Interviewer: The target is Auracyanin-A from Alphaproteobacteria: MPVRKAPLALAASVIAGMTAGAVAAHSLEVEGEEYAFKPARIEVEAGETVEITFENTGALSHNLEIPRLDVATETIQSGKTATLTVTPDEPGSYEIKCSVPGHAPAGMTGKLVVAE

The starting antibody Fv is: VH: QVQLQQSDAELVKPGASVKISCKASGYNFTNHRMHWVKQKPEQGLEWIGYILPNNGNTKYNEKFKGKATLTADKSSSTAYMQLNSLTSEDSAVYFCKMGYPGYWGQGTTLTVSS VL: DIVMTQSQKFMSTSLGNRVSVTCKASQNIENGLAWFQQKPGQSPKTLIYSASKRHSGVPDRFTGSGSGTDFTLTINNVQSEDLAEYFCQQTYSDPRTFGGGTKLEIK

Folding the sequences together gives this model.
């Protein structure tokens, strides 16, 4: 009896609420710290316009770059944010990295996964 | 609408320097790499390098290191390419290009004539 | 450096025909390939990016296909305005490199 009560129905309502932001097509938040992105894997649909808000939660300066899309945020100091708007059209896995020297080799990488 | 407007054609003497401009509009200039491409008559296209305007980071084709210097002015949304120690081999049309999805400037013809 | 090879320097066709321009990469470049059209006296115009995606305003008779090392630009129903040179470029790694070009003539 307790397993079937309300939780899945409430989760569906929460998911519907998340899609209410019709002004920005799809908004995502990514945190950066030494030396990681959180989340490190972002999933979107091909042709979807995505606004990524990058927040630096670390102590060092960081940025978010997607080399295959030729875009990057500026390098921001601890506690600051920057935004990046992209519309990846081709399905596949696109590298995300911090382009501050040494940070990507130290593990500050991720993936933008574009589904069909 | 994305637009890349380049500076006018240049006629210069060997040994001089020139600075070609590329003014961008219709997109976020600071977050997109700006590429530069050389095209000589009857020859192919050569990639010179790029700049990321938000932090000034550059990457150069090894062939153009010391020849080309890329800069950007975020406040005017303008990228620049300076070419030094000009010779007749530098006579070409030079393009700026937004790398993805790809928009081209109209080209700047450089003629180096003694 | 990744060498991009367009084995046909010249191609001739007639209005309404289908033509295929090929481009080979010296190593795997995944889908990191663009196609450009350059008409006489003009700057290049992007036709295809990411191997298969049509750029804004490009007619659907232009299609890109392939991945890895072998890529094709197909022009269906060739029109008189398609008289141009076609270049591929790999956008996978630095230095970015271009194919040598293929000139299309309409007879």
């Amino acid at each position: 009896m307790p397993v079937r009560k309300a939780p899945l129905a409430l989760a569906a309502s929460v998911i519907a609420g998340m899609t209410a932001g019709a002004v920005a097509a799809h908004s995502l938040e990514v945190e950066g710290e030494e030396y990681a992105f959180k989340p490190a894997r972002i999933e979107v649909e091909a042709g979807e316009t995505v606004e990524i808000t990058f927040e630096n939660t670390g102590a060092l300066s960081h940025n978010l770059e997607i080399p295959r899309l030729d875009v990057a945020t500026e390098t921001i100091q601890s506690g600051k944010t920057a935004t990046l708007t992209v519309t990846p059209d081709e399905p596949g896995s696109y590298e995300i990295k911090c382009s501050v020297p040494g940070h990507a080799p130290a593990g500050m990488t991720g993936k933008l996964v574009v589904a069909e | 609408q994305v637009q890349l407007q380049q500076s006018d054609a240049e006629l210069v003497k060997p040994g001089a320097s020139v600075k070609i401009s590329c003014k961008a509009s219709g997109y976020n200039f600071t977050n997109h790499r700006m590429h530069w491409v050389k095209q000589k008559p009857e020859q192919g296209l050569e990639w010179i390098g790029y700049i990321l305007p938000n932090n000034g980071n550059t990457k150069y084709n090894e062939k153009f290191k010391g020849k080309a210097t890329l800069t950007a002015d975020k406040s005017s949304s303008t990228a620049y390419m300076q070419l030094n120690s000009l010779t007749s081999e530098d006579s070409a049309v030079y393009f700026c290009k937004m790398g993805y999805p790809g928009y081209w400037g109209q080209g700047t013809t450089l003629t180096v004539s003694s | 450096d990744i060498v991009m090879t367009q084995s046909q320097k010249f191609m001739s066709t007639s209005l309404g025909n289908r033509v295929s321009v090929t481009c080979k990469a010296s190593q795997n470049i995944e889908n990191g390939l663009a196609w450009f059209q350059q008409k006489p006296g003009q700057s290049p115009k992007t036709l295809i990016y990411s191997a298969s995606k049509r750029h804004s305003g490009v007619p659907d008779r232009f299609t890109g296909s392939g991945s890895g090392t072998d890529f094709t630009l197909t022009i269906n129903n060739v029109q008189s305005e398609d008289l141009a040179e076609y270049f591929c470029q790999q956008t996978y790694s630095d230095p970015r490199t271009f194919g040598g070009g293929t000139k299309l003539e309409i007879k």

All structures and changes in binding here are computed predictions, with no experimental test behind them.

With each chain numbered sequentially, what does Gly99→Lys in VH CDR3 do?

Designer: Predicted affinity is far lower than for the starting design. The glycine only grazes the target's Asp70. A lysine might seem a natural partner for that acid, but the variant cannot be placed reliably on the target, so its contacts are unknown.

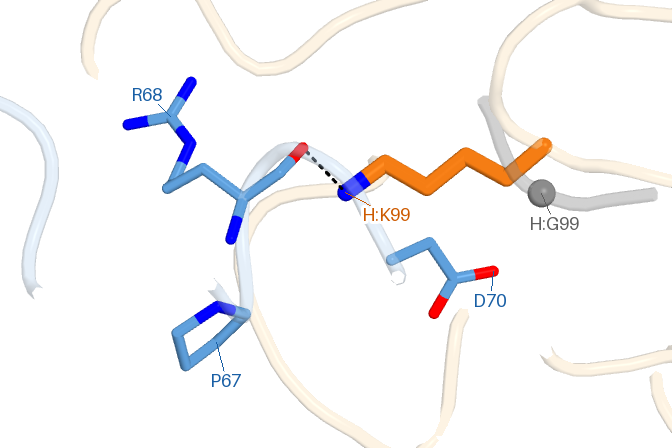
VH Gly99→Lys near target Pro67, Arg68 and Asp70, with the old residue in gray, the new one in orange and the target's residues in blue. Here and below, any dashes link polar atoms that lie close in one sampled model; the text follows the consensus of the predictions, so the two can differ.

Interviewer: What about VH Gly99→Asn?

Designer: It is expected to be a weaker binder than the start. Asparagine is neutral and shorter than lysine, yet it too leaves the modeled complex uncertain. There may be little room for a side chain beside target Asp70.

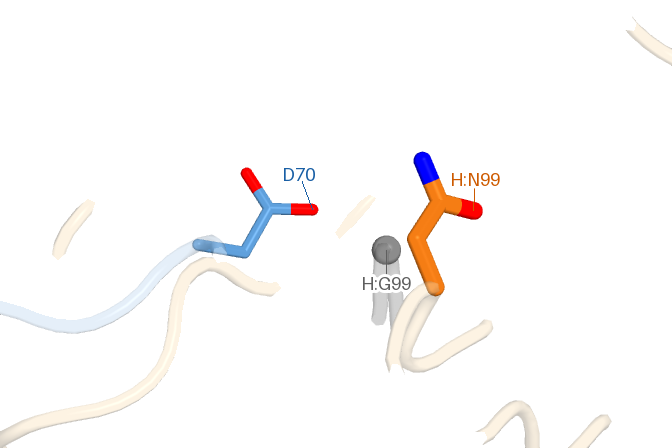
VH Gly99→Asn with target Asp70.

Interviewer: How does Leu52→Ile in VH CDR2 fare?

Designer: It is predicted to diminish binding. Leucine rests against target Ala72 in the starting design. Isoleucine is the same size but branches closer to the backbone, which may fit less well, though there is no dependable pose to check that against.

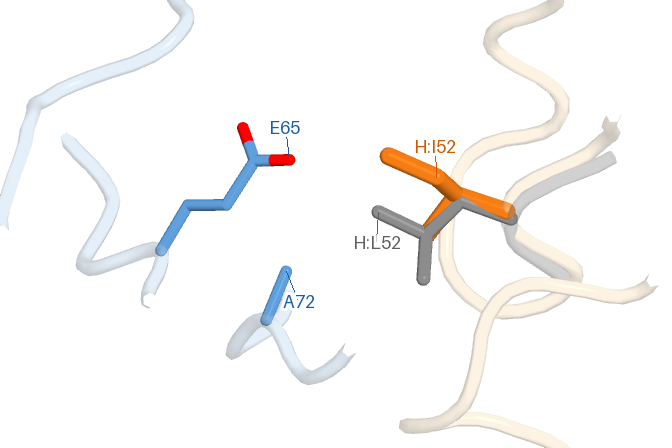
VH Leu52→Ile with target Glu65 and Ala72.

Interviewer: And VH Gly99→His?

Designer: Predicted affinity is much lower, and glycine's light touch on target Asp70 again gives way to an uncertain pose. Lysine, asparagine and histidine differ in chemistry and all lose ground, so I infer that this position needs glycine's small size or its backbone freedom. The starting design stands.

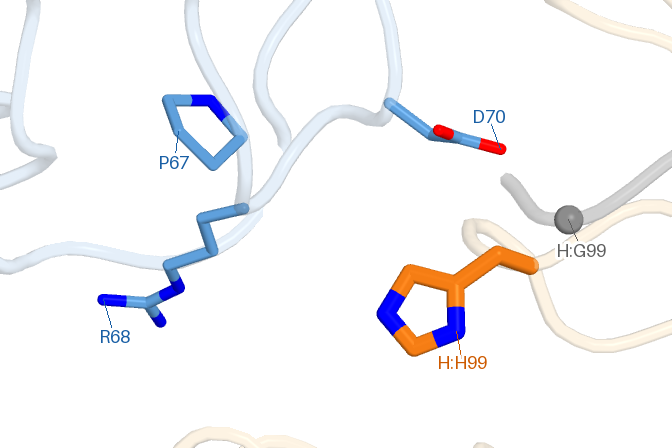
VH Gly99→His with target Pro67, Arg68 and Asp70.

Interviewer: What happens with Gly32→Ala in VL CDR1?

Designer: This substitution is predicted to boost binding. Glycine hardly reaches target Arg68, whereas alanine sits against it. The added methyl group probably fills a small space beside the arginine, whose long side chain offers packing surface as well as charge. VL Tyr92 loses its own packing against Arg68, but the balance is favorable, and this becomes the best design so far.

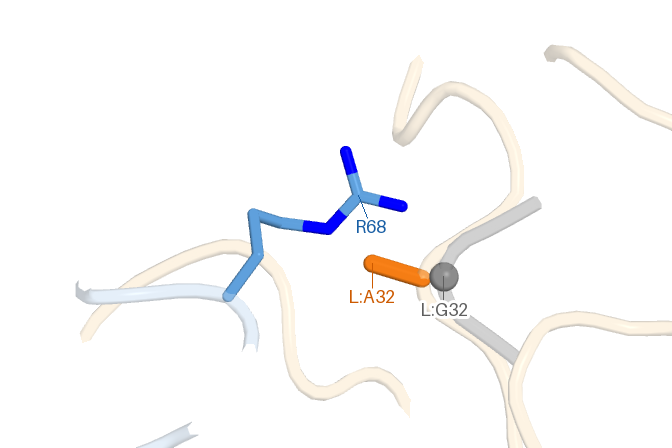
VL Gly32→Ala with target Arg68.

Interviewer: With VL Ala32 carried forward, what does VH Leu52→Val do?

Designer: Predicted affinity is lower. In this background leucine only skims target Ala72 and Thr73, and the shorter valine keeps just a faint contact with Ala72. Valine and isoleucine both branch next to the backbone, so that shape may suit the site poorly. Leucine stays.

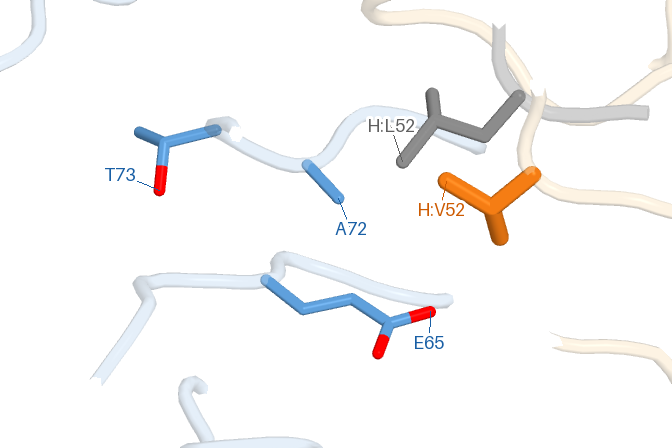
VH Leu52→Val with target Glu65, Ala72 and Thr73.

Interviewer: How about Ser50→Leu in VL CDR2?

Designer: That is expected to be a weaker binder. Serine lies against target Glu90, while leucine leans on Arg68 instead. Elsewhere, VH Asn54 gains a hydrogen bond to target Glu74 and VH Asn55 settles against that same residue, so the contacts give no simple explanation. A hydrophobic side chain may be a poor match for such charged surroundings.

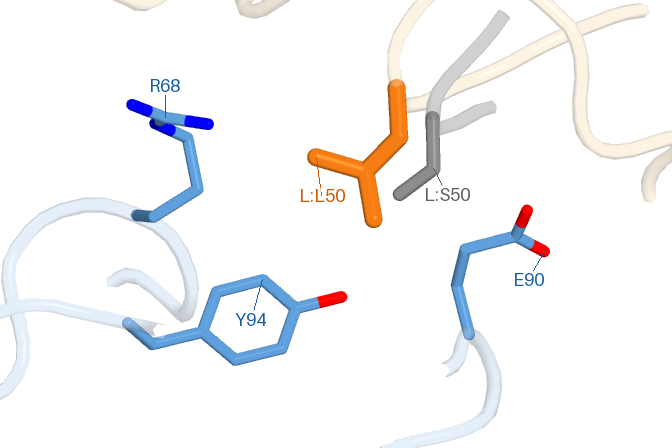
VL Ser50→Leu with target Arg68, Glu90 and Tyr94.

Interviewer: What comes of His32→Lys in VH CDR1?

Designer: It is predicted to diminish binding. Both side chains press against target Val71, so the contacts alone do not account for the loss. Possibly a compact ring covers that nonpolar valine better than a flexible, charged chain does.

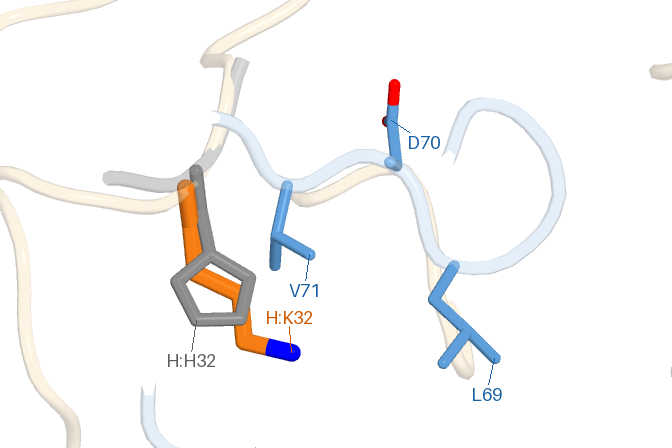
VH His32→Lys with target Leu69, Asp70 and Val71.

Interviewer: And at the neighboring position, VH Arg33→Trp?

Designer: Predicted affinity is lower. Arginine forms a salt bridge with target Glu65, lies against Asp70 and shares a backbone-to-backbone hydrogen bond with it. Tryptophan preserves those Asp70 contacts, and it both packs against Glu65 and hydrogen-bonds to it. Being neutral, though, it cannot form the salt bridge, which suggests that this acidic patch favors a positive charge.

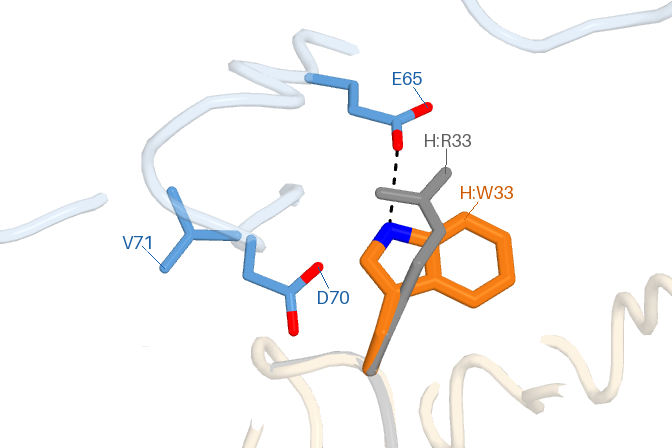
VH Arg33→Trp with target Glu65, Asp70 and Val71, the old binder overlaid on the new pose.

Interviewer: What does Asn55→Phe in VH CDR2 do?

Designer: The variant is expected to be a weaker binder. Asparagine only brushes target Glu74 and Thr75, and phenylalanine makes fuller contact with both. However, the adjacent VH Asn54 loses its hydrogen bond to the backbone of target Ala72. The ring may gain its packing at the expense of a more valuable interaction.

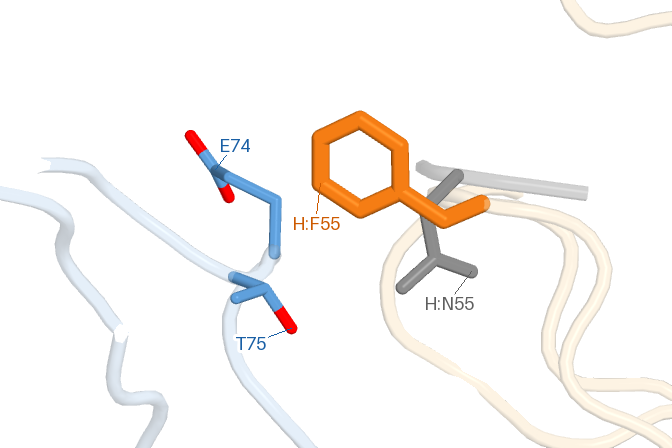
VH Asn55→Phe with target Glu74 and Thr75.

Interviewer: How does VH Asn54→Tyr turn out?

Designer: It is predicted to diminish binding sharply. Asparagine hydrogen-bonds to the backbone of target Ala72 and rests on Glu74. Tyrosine spreads over Ala72, Thr73 and Glu74 but gives up that bond. Broader coverage seems a poor exchange for a well-placed amide.

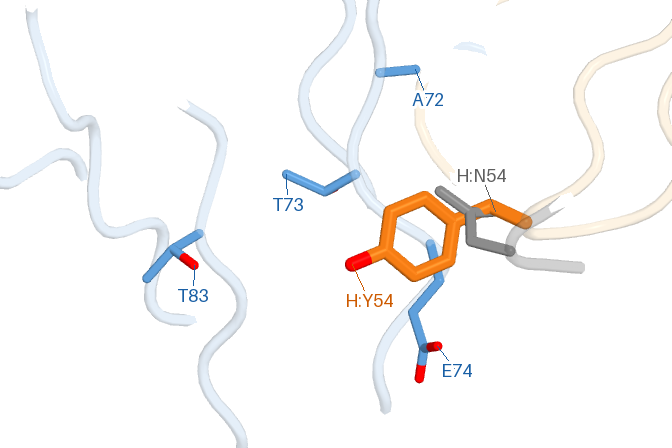
VH Asn54→Tyr with target Ala72, Thr73, Glu74 and Thr83.

Interviewer: What about Tyr100→Asp in VH CDR3?

Designer: Predicted affinity is far lower. Tyrosine lies against Leu69, in a helical part of the target, and the aspartate variant has no trustworthy pose. It plausibly suffers both from removing a ring from a hydrophobic contact and from bringing negative charge to a largely acidic site.

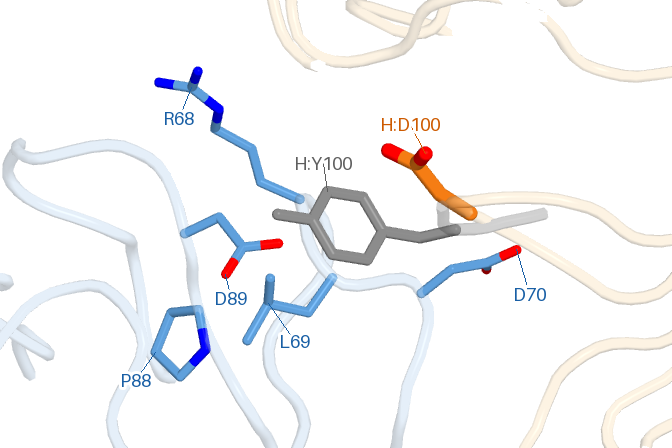
VH Tyr100→Asp with target Arg68, Leu69, Asp70, Pro88 and Asp89.

Interviewer: What is the prediction for VH Asn55→Tyr?

Designer: It is expected to be a weaker binder than the best design so far. Asparagine's glancing contacts with target Glu74 and Thr75 become packing against Glu74 alone. As with phenylalanine, VH Asn54 loses its bond to the target's Ala72 backbone, suggesting that an aromatic ring here disturbs its neighbor.

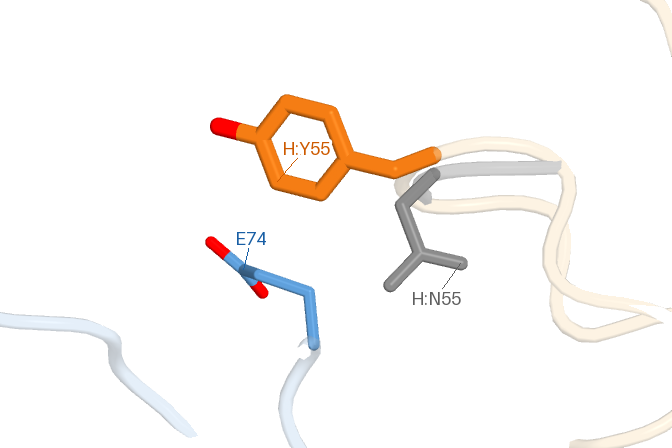
VH Asn55→Tyr with target Glu74, the old binder overlaid on the new pose.

Interviewer: And VH Asn55→Lys?

Designer: This is predicted to diminish binding. Lysine forms no salt bridge with target Glu74. It loses even asparagine's slight contact there and merely grazes Thr75. A nearby opposite charge probably helps little unless the side chain can adopt the geometry to meet it.

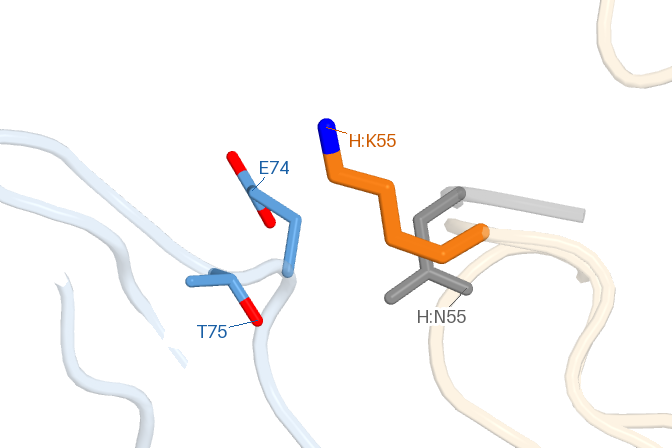
VH Asn55→Lys with target Glu74 and Thr75.

Interviewer: What about VH Asn55→Gln?

Designer: It is expected to be a much stronger binder, and becomes the best design so far. Where asparagine only skims target Glu74 and Thr75, glutamine nestles against both and hydrogen-bonds to the Thr75 backbone. VH Asn54 also keeps its bond to target Ala72. The extra methylene apparently brings the same amide group within reach without disturbing the neighbor.

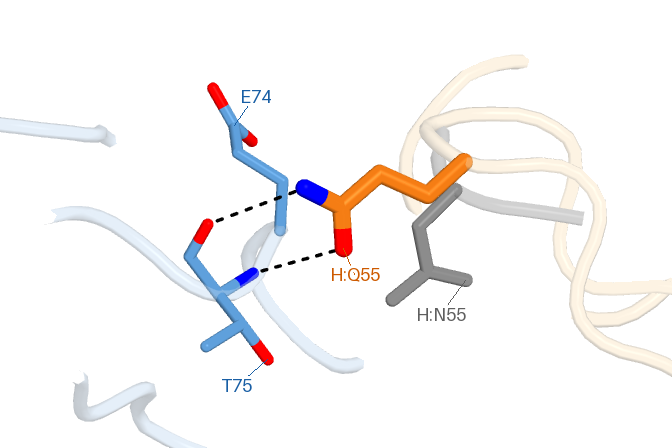
VH Asn55→Gln with target Glu74 and Thr75.

Interviewer: With VH Gln55 and VL Ala32 in place, what does VH Asn54→Ser do?

Designer: Predicted affinity is much lower. Serine still sits against target Glu74, but the hydrogen bond to the Ala72 backbone is gone, perhaps because the hydroxyl falls short. Small serine and large tyrosine both lose this bond and both fare badly, which points to the bond as asparagine's main contribution.

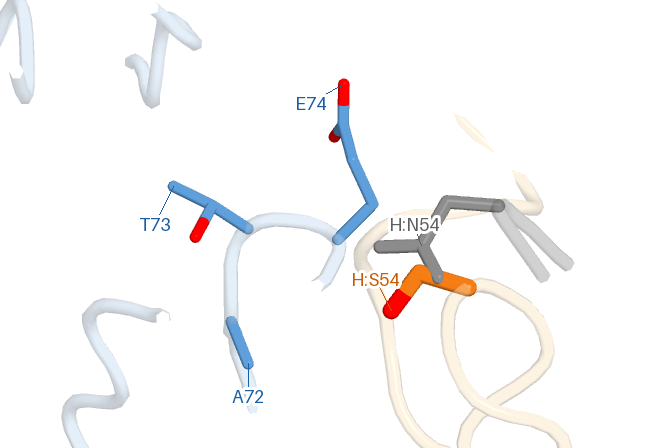
VH Asn54→Ser with target Ala72, Thr73 and Glu74.

Interviewer: How does Ser52→Leu in VL CDR2 compare?

Designer: Predicted affinity is essentially unchanged. In the best design so far, serine makes only marginal contact with target Glu90, and leucine does the same. The position seems to lie at the rim, where this swap matters little. Serine is kept.

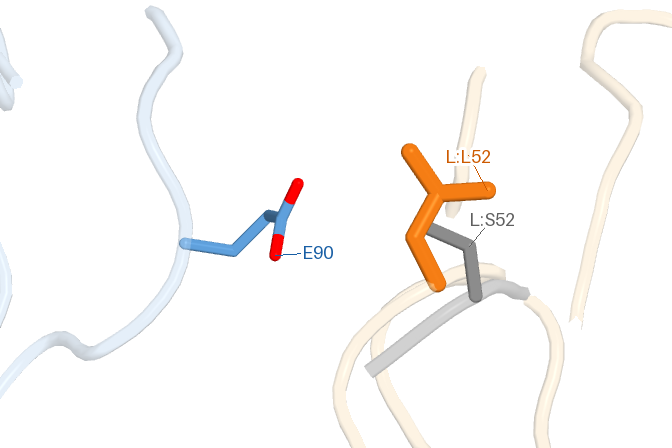
VL Ser52→Leu with target Glu90.

Interviewer: What does the trial of VH Gln55→Asp show?

Designer: It is predicted to diminish binding. Aspartate gives up glutamine's packing and its bond to the target's Thr75 backbone, leaving a faint touch on Thr75. VH Asn54 also trades its bond to the target's Ala72 backbone for one to Glu74. Shorter reach and repulsion from Glu74 could both contribute, and glutamine stays.

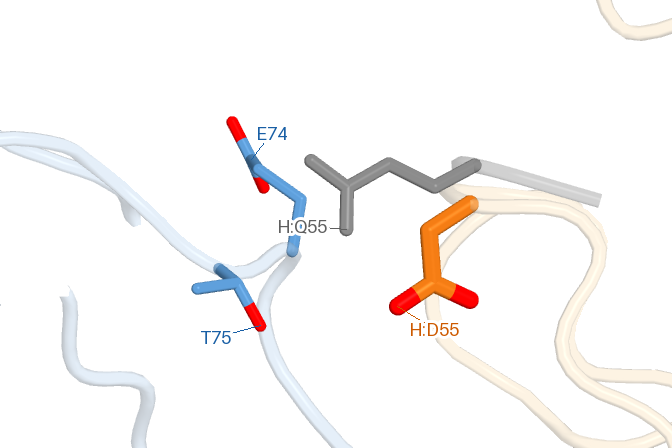
VH Gln55→Asp with target Glu74 and Thr75.

Interviewer: Which design is best overall?

Designer: The one carrying VL Gly32→Ala + VH Asn55→Gln. Its predicted affinity is far higher than the starting design's, and its interface is modeled with confidence. Its sequence is: VH: QVQLQQSDAELVKPGASVKISCKASGYNFTNHRMHWVKQKPEQGLEWIGYILPNQGNTKYNEKFKGKATLTADKSSSTAYMQLNSLTSEDSAVYFCKMGYPGYWGQGTTLTVSS VL: DIVMTQSQKFMSTSLGNRVSVTCKASQNIENALAWFQQKPGQSPKTLIYSASKRHSGVPDRFTGSGSGTDFTLTINNVQSEDLAEYFCQQTYSDPRTFGGGTKLEIK

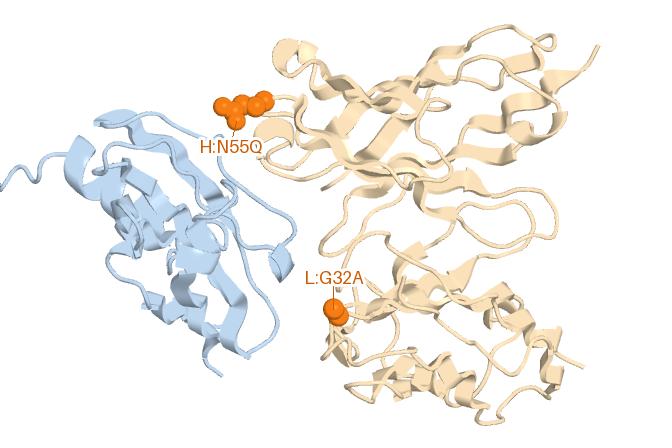
The whole final complex, with the target in pale blue, the binder in pale orange and the side chains of VL Ala32 and VH Gln55 as orange spheres.

Interviewer: So what does this target want from a binder?

Designer: The predictions favor hydrogen bonds to the backbone of its loop from Asp70 to Thr75. VH Arg33 and VH Asn31 use their own backbones to bond with Asp70 and Ala72, respectively. Amide side chains of suitable length add to this, with VH Asn54 reaching Ala72 and VH Gln55 reaching Thr75.

They also favor matched charges. In the final model, VH Arg33 pairs with target Glu65 and Asp70, and Asp70 is further held by a salt bridge from VL Arg96 and a hydrogen bond from VH His35. Target Arg68 pairs with VL Glu30 and hydrogen-bonds to VL Asn31. Among these binder residues only Arg33 is varied, so the importance of the others is inferred from structure alone.

For packing, the models prefer rings at VH Tyr100 and VH His32, against target Leu69 and Val71, and a small methyl group at VL Ala32, against Arg68. They also favor keeping VH Gly99, VH Leu52 and VL Ser50. They argue against larger residues at VH 99, against branching next to the backbone at VH 52, against aromatic or charged residues at VH 55, and against any gain in packing that costs a salt bridge or a hydrogen bond to the target's backbone.